Client: How does a small helical binder cover a surface where greasy and aromatic side chains, which favor burial, lie among charged ones, which favor water? The target is a PadR-like family transcriptional regulator from Caldivirga.

Target sequence: MLNNWTLTNPLMSNTSNLSGLPGFRRLELSDVILLILSESRMEALRLFMILYLLRNHLGVSYEYPPWYSSDVWNALRKLINNGLVNRYSGDRGITMMAITEEGVSRINGLIKELGDSMVIIGSALIMRVSDLRLRIKEITRTYVNMPLRALASVALSDAAHERYYLGDKSIASKILWEASSIL

Starting 71-residue minibinder: MSKEDKEQLKKVKEIFKDKKKELIKTKKGVLELAKKYKLNKEATKELSIVALAFQILEDPKVLDRFLGFDN

Predicted structure:
């Protein structure tokens, strides 16, 4: 179900129209990343795991749950190349992501343009900009303050529950479950 | 689960119990454990995916290489 509306191929996305959808503006994955990073700088891995926990709302699929999504990476790379996000080396050489002044200006400009209108996120999530901002603020504050190892355990458990919910009784599902319990 | 799957899971649980921090920390170590414990292809693949968390937490440069940031 979720794979039917993921943002998975940018070369093919330029031919898509919102036919059959309301006339609301679409908020892109890169806009959500900027909203998250406007609340706090963070480890790149933390950003990927926060977005994994939001994946169903964002319509994002992960090739290596919860660690890696090419959709997230491509959005993040564009933000870095356009100077809206910096990467830098933090403590112990961990790659950190931070919004730039240009990134703040871009997202503030977008918010001013949108006002408190309704936006589309992913394939079908429609909400007010104010509600989206509040939800992103709450989720970001929750997971930025969590030790990285604890967040990894939460994300692994979420991934294991998804496989269980889908009826996946494979050894892979069981191994994932065991890993989540020992972090 | 099949009988083989139960046996494979037991082997993975032993790896998690006995060698988690020292042998899962690198890709080479995971493959050596898979060979030593005679893990099948499915168990080896899933162990490698899970071990990535341990590897990134131990060595943040692993994520950089995975993302193409390695310089």
């Amino acid at each position: 179900m979720l794979n039917n509306w993921t943002l998975t191929n940018p070369l093919m996305s330029n031919t898509s129209n919102l036919s059959g959808l309301p006339g609301f503006r679409r908020l892109e994955l890169s806009d959500v990343i900027l909203l998250i990073l406007s609340e706090s700088r963070m480890e790149a891995l933390r950003l990927f795991m926060i977005l994994y926990l939001l994946r169903n709302h964002l319509g994002v699929s992960y090739e290596y749950p919860p660690w890696y999504s090419s959709d997230v990476w491509n959005a993040l790379r564009k933000l870095i190349n356009n100077g809206l996000v910096n990467r830098y080396s933090g403590d112990r050489g961990i790659t950190m992501m931070a919004i730039t002044e240009e990134g703040v200006s871009r997202i503030n400009g977008l918010i001013k343009e949108l006002g408190d209108s309704m936006v589309i996120i992913g394939s079908a999530l429609i909400m007010r900009v104010s509600d989206l901002r509040l939800r992103i603020k709450e989720i970001t504050r929750t997971y930025v303050n969590m030790p990285l190892r604890a967040l990894a355990s939460v994300a692994l458990s979420d991934a294991a529950h998804e496989r269980y919910y889908l009826g996946d009784k494979s050894i892979a599902s069981k191994i994932l479950w065991e890993a989540s319990s020992i972090l | 689960m099949s009988k083989e799957d139960k046996e494979q899971l037991k082997k993975v649980k032993e790896i998690f119990k006995d060698k988690k921090k020292e042998l899962i920390k690198t890709k080479k170590g995971v493959l050596e454990l898979a060979k030593k414990y005679k893990l099948n292809k499915e168990a080896t693949k899933e162990l490698s995916i899970v071990a990535l968390a341990f590897q990134i937490l131990e060595d943040p440069k692993v994520l950089d290489r995975f993302l193409g940031f390695d310089n």

Consultant: The binder meets it mainly through helices 1, 3 and 4 and a trailing loop. All structures and outcomes here are computed predictions, untested by experiment. Each round edits the template, meaning the best design so far.

Client: Does Ala43→Lys + Leu47→Phe hurt or help binding?

Consultant: It is predicted to hurt badly. Both original residues, on binder helix 3, only graze the target's Ile175, with Ala43 also near Ile171. The variant cannot be placed reliably, so crowding by the larger side chains is only a guess. The template stays.

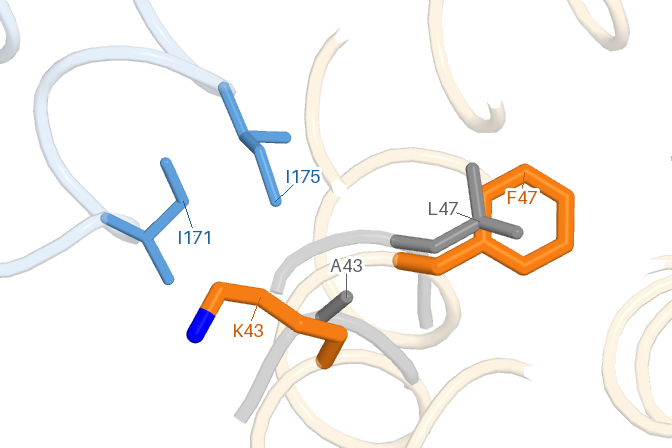
Ala43→Lys + Leu47→Phe near target Ile171 and Ile175, with old side chains gray, new ones orange and target residues blue. Each close-up shows one of several predicted models, with close polar atoms joined by dashes; the discussion ignores those that don't recur across predictions.

Client: With Leu57→His, is binding tightened or loosened?

Consultant: Tightened, by the look of the prediction, and this becomes the template. Leu57, on helix 3, rests against target Leu148 and Arg149, whereas histidine merely brushes Arg92 and Arg149. However, binder helix 4 gains contacts with target Arg92, Gly93 and Trp67, so the benefit may come from altered seating.

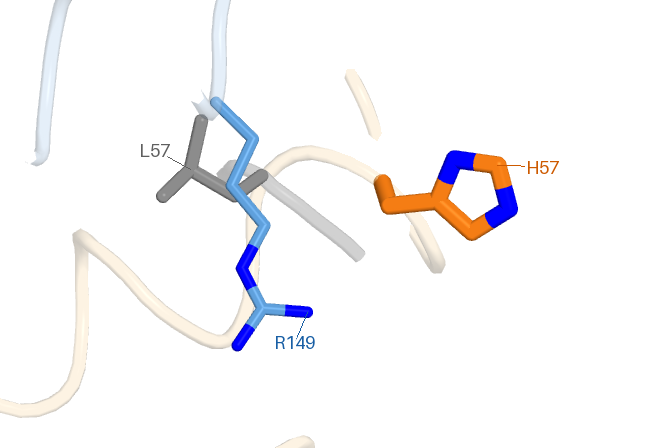
Leu57→His beside target Arg149, with the old binder laid onto the new pose.

Client: Does the Glu46→Val variant bind less or more avidly than the template?

Consultant: Far less avidly, as modelled, so it is dropped. Glu46, on helix 3, lies against target Ala172 and Ile175. Valine would seem to suit those nonpolar neighbors, but no dependable binding arrangement emerges, and the contacts leave the loss unexplained.

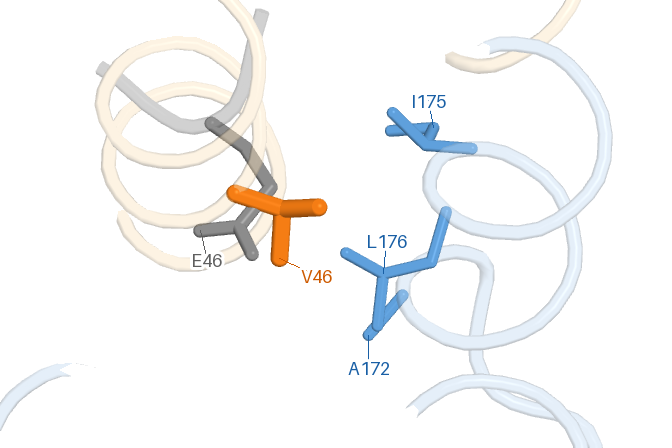
Glu46→Val near target Ala172, Ile175 and Leu176.

Client: Say whether Phe16→Leu + Val50→Met + Lys61→Arg hurts or helps.

Consultant: It hurts greatly in the prediction, and the template stands. Phe16 on helix 1 covers target Glu178, Ala179 and Ile182; Val50 on helix 3 meets Leu176 and Ala179; Lys61 on helix 4 touches Gly93. Reshaping neighbors around Ala179 could spoil their fit, but the variant's placement is uncertain and no edit is isolated.

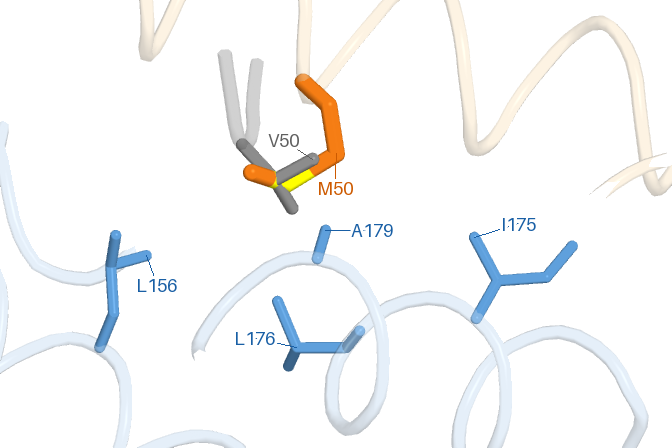
Val50→Met among target Leu156, Ile175, Leu176 and Ala179.

Client: Does Ala43→Leu + Glu58→Leu + Asp64→Pro tighten or loosen binding?

Consultant: It is expected to loosen it sharply, so none is kept. Ala43 and Glu58 hardly reach the target, but Asp64 on helix 4 hydrogen-bonds to the side chain and backbone of target Thr95. Proline cannot reproduce those bonds and tends to disrupt helices. That makes it a suspect, though there is no trustworthy pose to inspect.

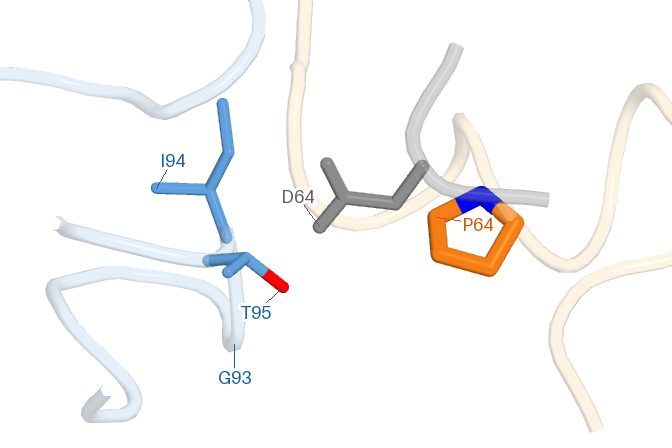
Asp64→Pro near target Gly93, Ile94 and Thr95, with the variant laid onto the earlier design's pose.

Client: Would Glu46→Val + Ala53→Leu + Phe69→Trp bind less or more avidly?

Consultant: More avidly, by prediction, and all three enter the template. Val46 retains target Ala172 and Ile175 and adds Leu176. On helix 3, Ala53 touches target Trp67 and Leu183, while leucine reaches into a hydrophobic cluster of Leu45, Pro66, Trp67 and Leu156. In the loop, Trp69 keeps target Trp73, Arg87 and Met97 among its partners, trading Phe48 for Ile80.

Fuller nonpolar packing plausibly helps, but the credit belongs to the combination. Since Val46 alone fares so poorly, its effect either depends on its companions or is outweighed by them.

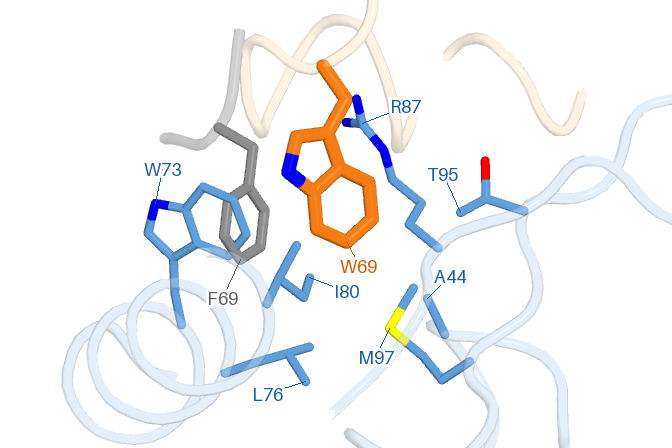
Phe69→Trp among target Trp73, Ile80, Arg87, Thr95 and Met97, with the old binder laid onto the new pose.

Client: Is Leu9→Gln + Leu53→Trp + Leu67→Val a help or a hindrance?

Consultant: A large predicted hindrance, so the template holds. The binder shifts pose. On helix 1, Gln9 leaves target Lys174 and hydrogen-bonds to the backbone of Leu166. Trp53 exchanges target Pro66 and Leu156 for Leu148, Ala179 and Leu183. On helix 4, Leu67 nestles against target Phe48, Tyr68 and Trp73, while valine makes no lasting contact. Excess bulk at 53 and lost reach at 67 may both contribute.

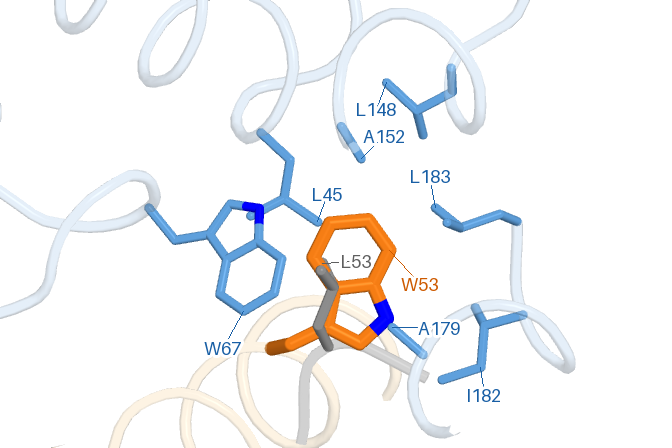
Leu53→Trp among target Leu45, Trp67, Leu148, Ala179 and Leu183.

Client: With Ile56→Phe, is binding tighter or looser?

Consultant: Much looser, as computed, so isoleucine stays. This helix 3 position keeps target Trp67 and adds Leu45. Elsewhere, though, binder Lys20 loses its hydrogen bond to target Ile182, Phe54 loses Ala179, and Leu63 loses Trp67. The ring may wedge the surfaces apart.

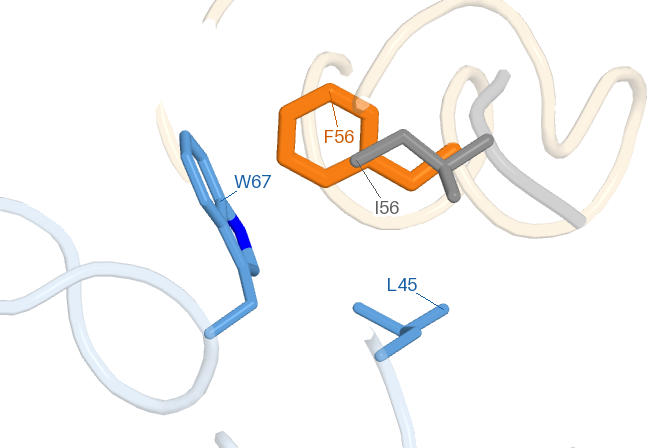
Ile56→Phe beside target Leu45 and Trp67.

Client: Is the Lys20→Tyr variant less or more avid?

Consultant: About equally avid in the model, and the template keeps lysine. On helix 1, a hydrogen bond to the backbone of target Ile182 gives way to ring packing against that residue. Meanwhile, target Trp73 loses contact with binder Trp69 but gains a hydrogen bond with the backbone of binder Leu67. The exchanges seem to cancel.

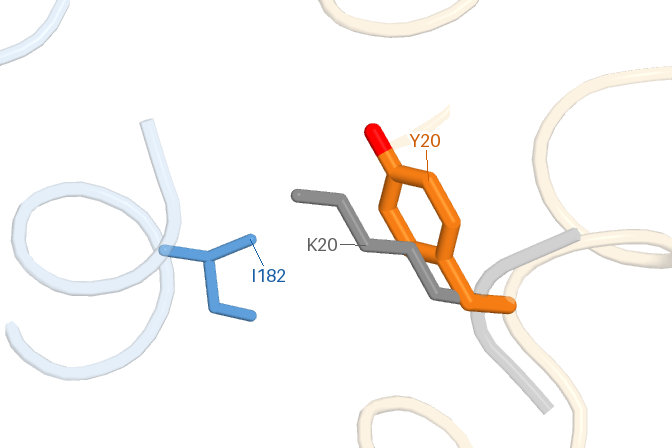
Lys20→Tyr beside target Ile182.

Client: Does Leu53→Thr hurt or help?

Consultant: It hurts predicted binding severely, so leucine remains. Where leucine fills the space among target Leu45, Pro66, Trp67 and Leu156, the shorter, more polar threonine only skims the surface. Binder Ile49 also loses its backbone hydrogen bond to Trp67, and binder Glu58 its salt bridge to Arg149. This suggests that leucine helps seat helix 3 as a whole.

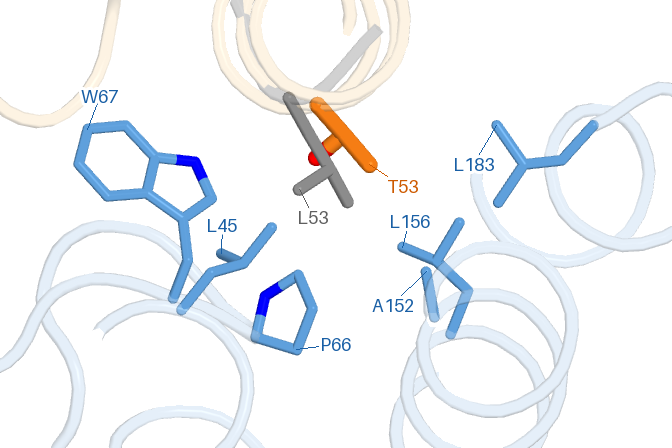
Leu53→Thr among target Leu45, Pro66, Trp67 and Leu156.

Client: Is binding tightened or loosened by Met1→Trp + Glu58→Met?

Consultant: Greatly loosened, the prediction suggests, and neither is adopted. Met1, at the binder's tip, touches target Lys174, and Glu58 on helix 3 pairs with target Arg149. Methionine cannot form that salt bridge, but without a credible bound structure the cause stays open.

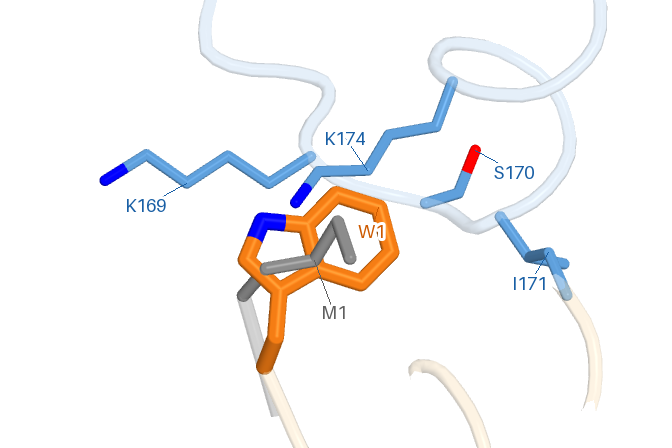
Met1→Trp near target Lys169, Ser170, Ile171 and Lys174.

Client: Does Leu9→Phe + His57→Leu bind less or more avidly than the template?

Consultant: More avidly, as modelled, and both carry forward. Phe9 retains target Ile171 and Lys174 and extends to Ile175 and Glu178, although binder Lys13 loses its salt bridge to Glu178. Leu57 keeps target Leu148 and Arg149 and adds Leu45, Ala152 and Leu183.

Broader hydrophobic burial is a likely reason. Yet histidine beats leucine in the starting design, so either the changed surroundings now suit leucine or Phe9 covers its cost.

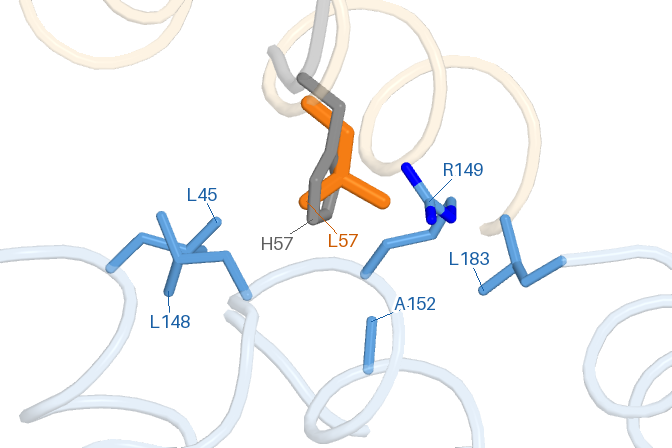
His57→Leu among target Leu45, Leu148, Arg149, Ala152 and Leu183.

Client: Say whether Phe54→Asn hurts or helps.

Consultant: It is expected to hurt a great deal, so phenylalanine stays. Its ring, on helix 3, spans target Ala179, Ile182 and Leu183. Asparagine keeps only Leu183 of these and hydrogen-bonds to Arg149, while binder Leu57 loses Leu183. A polar bond, which competes with water, apparently cannot repay the lost packing.

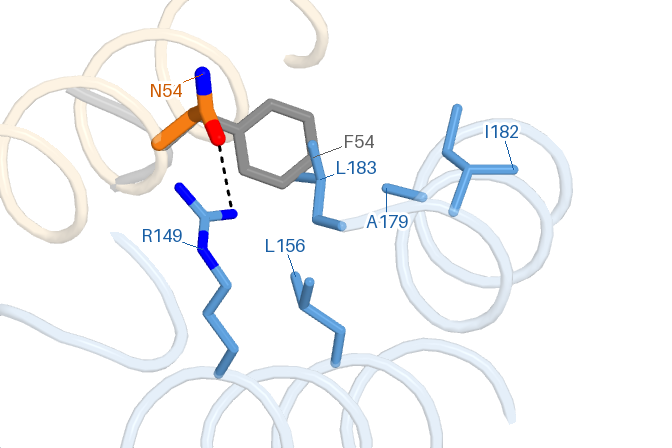
Phe54→Asn near target Arg149, Ala179, Ile182 and Leu183.

Client: With Leu57→Glu + Leu63→Phe, is binding tightened or loosened?

Consultant: Heavily loosened, going by the model, and the template is unchanged. Glu57 forms a salt bridge with target Arg149 but gives up leucine's nonpolar partners. On helix 4, Phe63 swaps target Trp67 for Phe48. Binder Leu53 also slips away from target Leu45, Pro66 and Leu156, and binder Glu42 nears the like-charged Asp168. Either edit could drive this rearrangement.

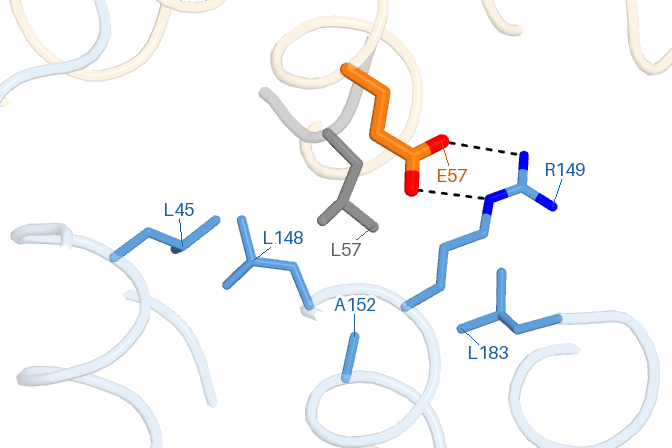
Leu57→Glu among target Leu45, Leu148, Arg149, Ala152 and Leu183.

Client: Would Phe16→His + Ile49→Val bind less or more avidly?

Consultant: Far less avidly, by prediction, so both are discarded. Phe16 lies across target Ile175, Glu178, Ala179 and Ile182; histidine holds only Ile182, which binder Phe54 now loses. Val49 on helix 3 preserves the contact with target Tyr64 and the backbone hydrogen bond to Trp67. The smaller, more polar ring at 16 looks the likelier cause, though it is not isolated.

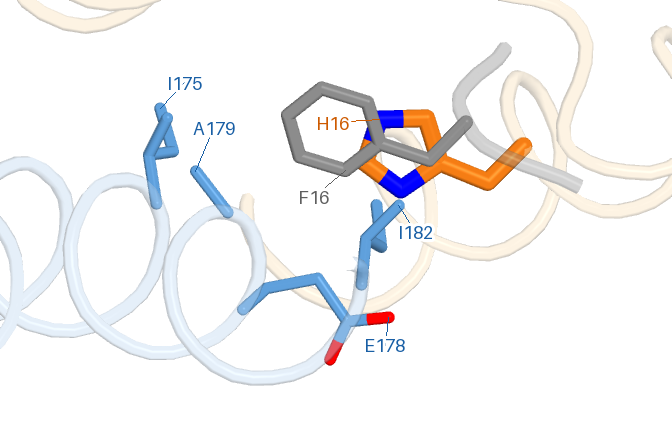
Phe16→His near target Ile175, Glu178, Ala179 and Ile182.

Client: Which design comes out best overall?

Consultant: The one carrying Leu9→Phe + Glu46→Val + Ala53→Leu + Phe69→Trp, with position 57 back at leucine. It is predicted to bind far better than the start, and its interface is modelled with confidence.

Final sequence: MSKEDKEQFKKVKEIFKDKKKELIKTKKGVLELAKKYKLNKEATKVLSIVALLFQILEDPKVLDRFLGWDN

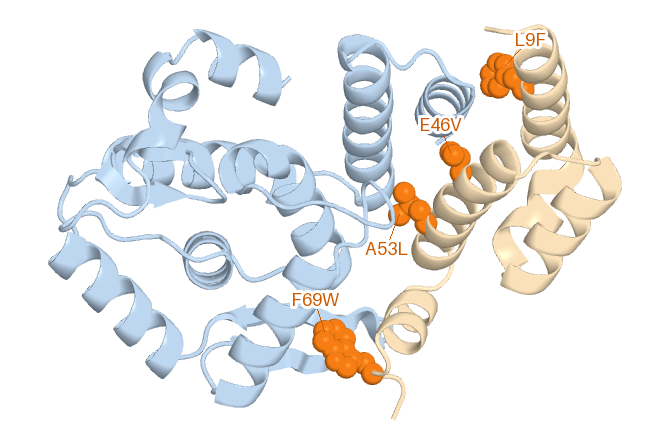
The whole final complex, with the target pale blue, the binder pale orange and side chains that differ from the start as orange spheres.

Client: What does this target want from a binder?

Consultant: The predictions favor broad nonpolar coverage with carefully sized side chains. Binder Phe9, Phe16 and Phe54, with the compact Val46 and Val50, cover the target stretch from Ile171 to Leu183. Leu53 and Ile56 fit beside target Leu45 and Trp67, and Leu57 beside Leu148, although the preferences at 46 and 57 may depend on context. Farther along, binder Leu63, Leu67 and Trp69 meet an aromatic-rich patch, and Asp64 hydrogen-bonds to target Thr95.

Single edits argue most clearly against a small polar residue at 53 or 54, a phenyl ring at 56, and Val46 introduced alone. Combined edits add caution about shrinking 16 or 67, enlarging 43, or using tryptophan at 53, glutamate at 57 or proline at 64. Overall, the predictions favor keeping fitted hydrophobic packing over trading it for a new hydrogen bond or salt bridge.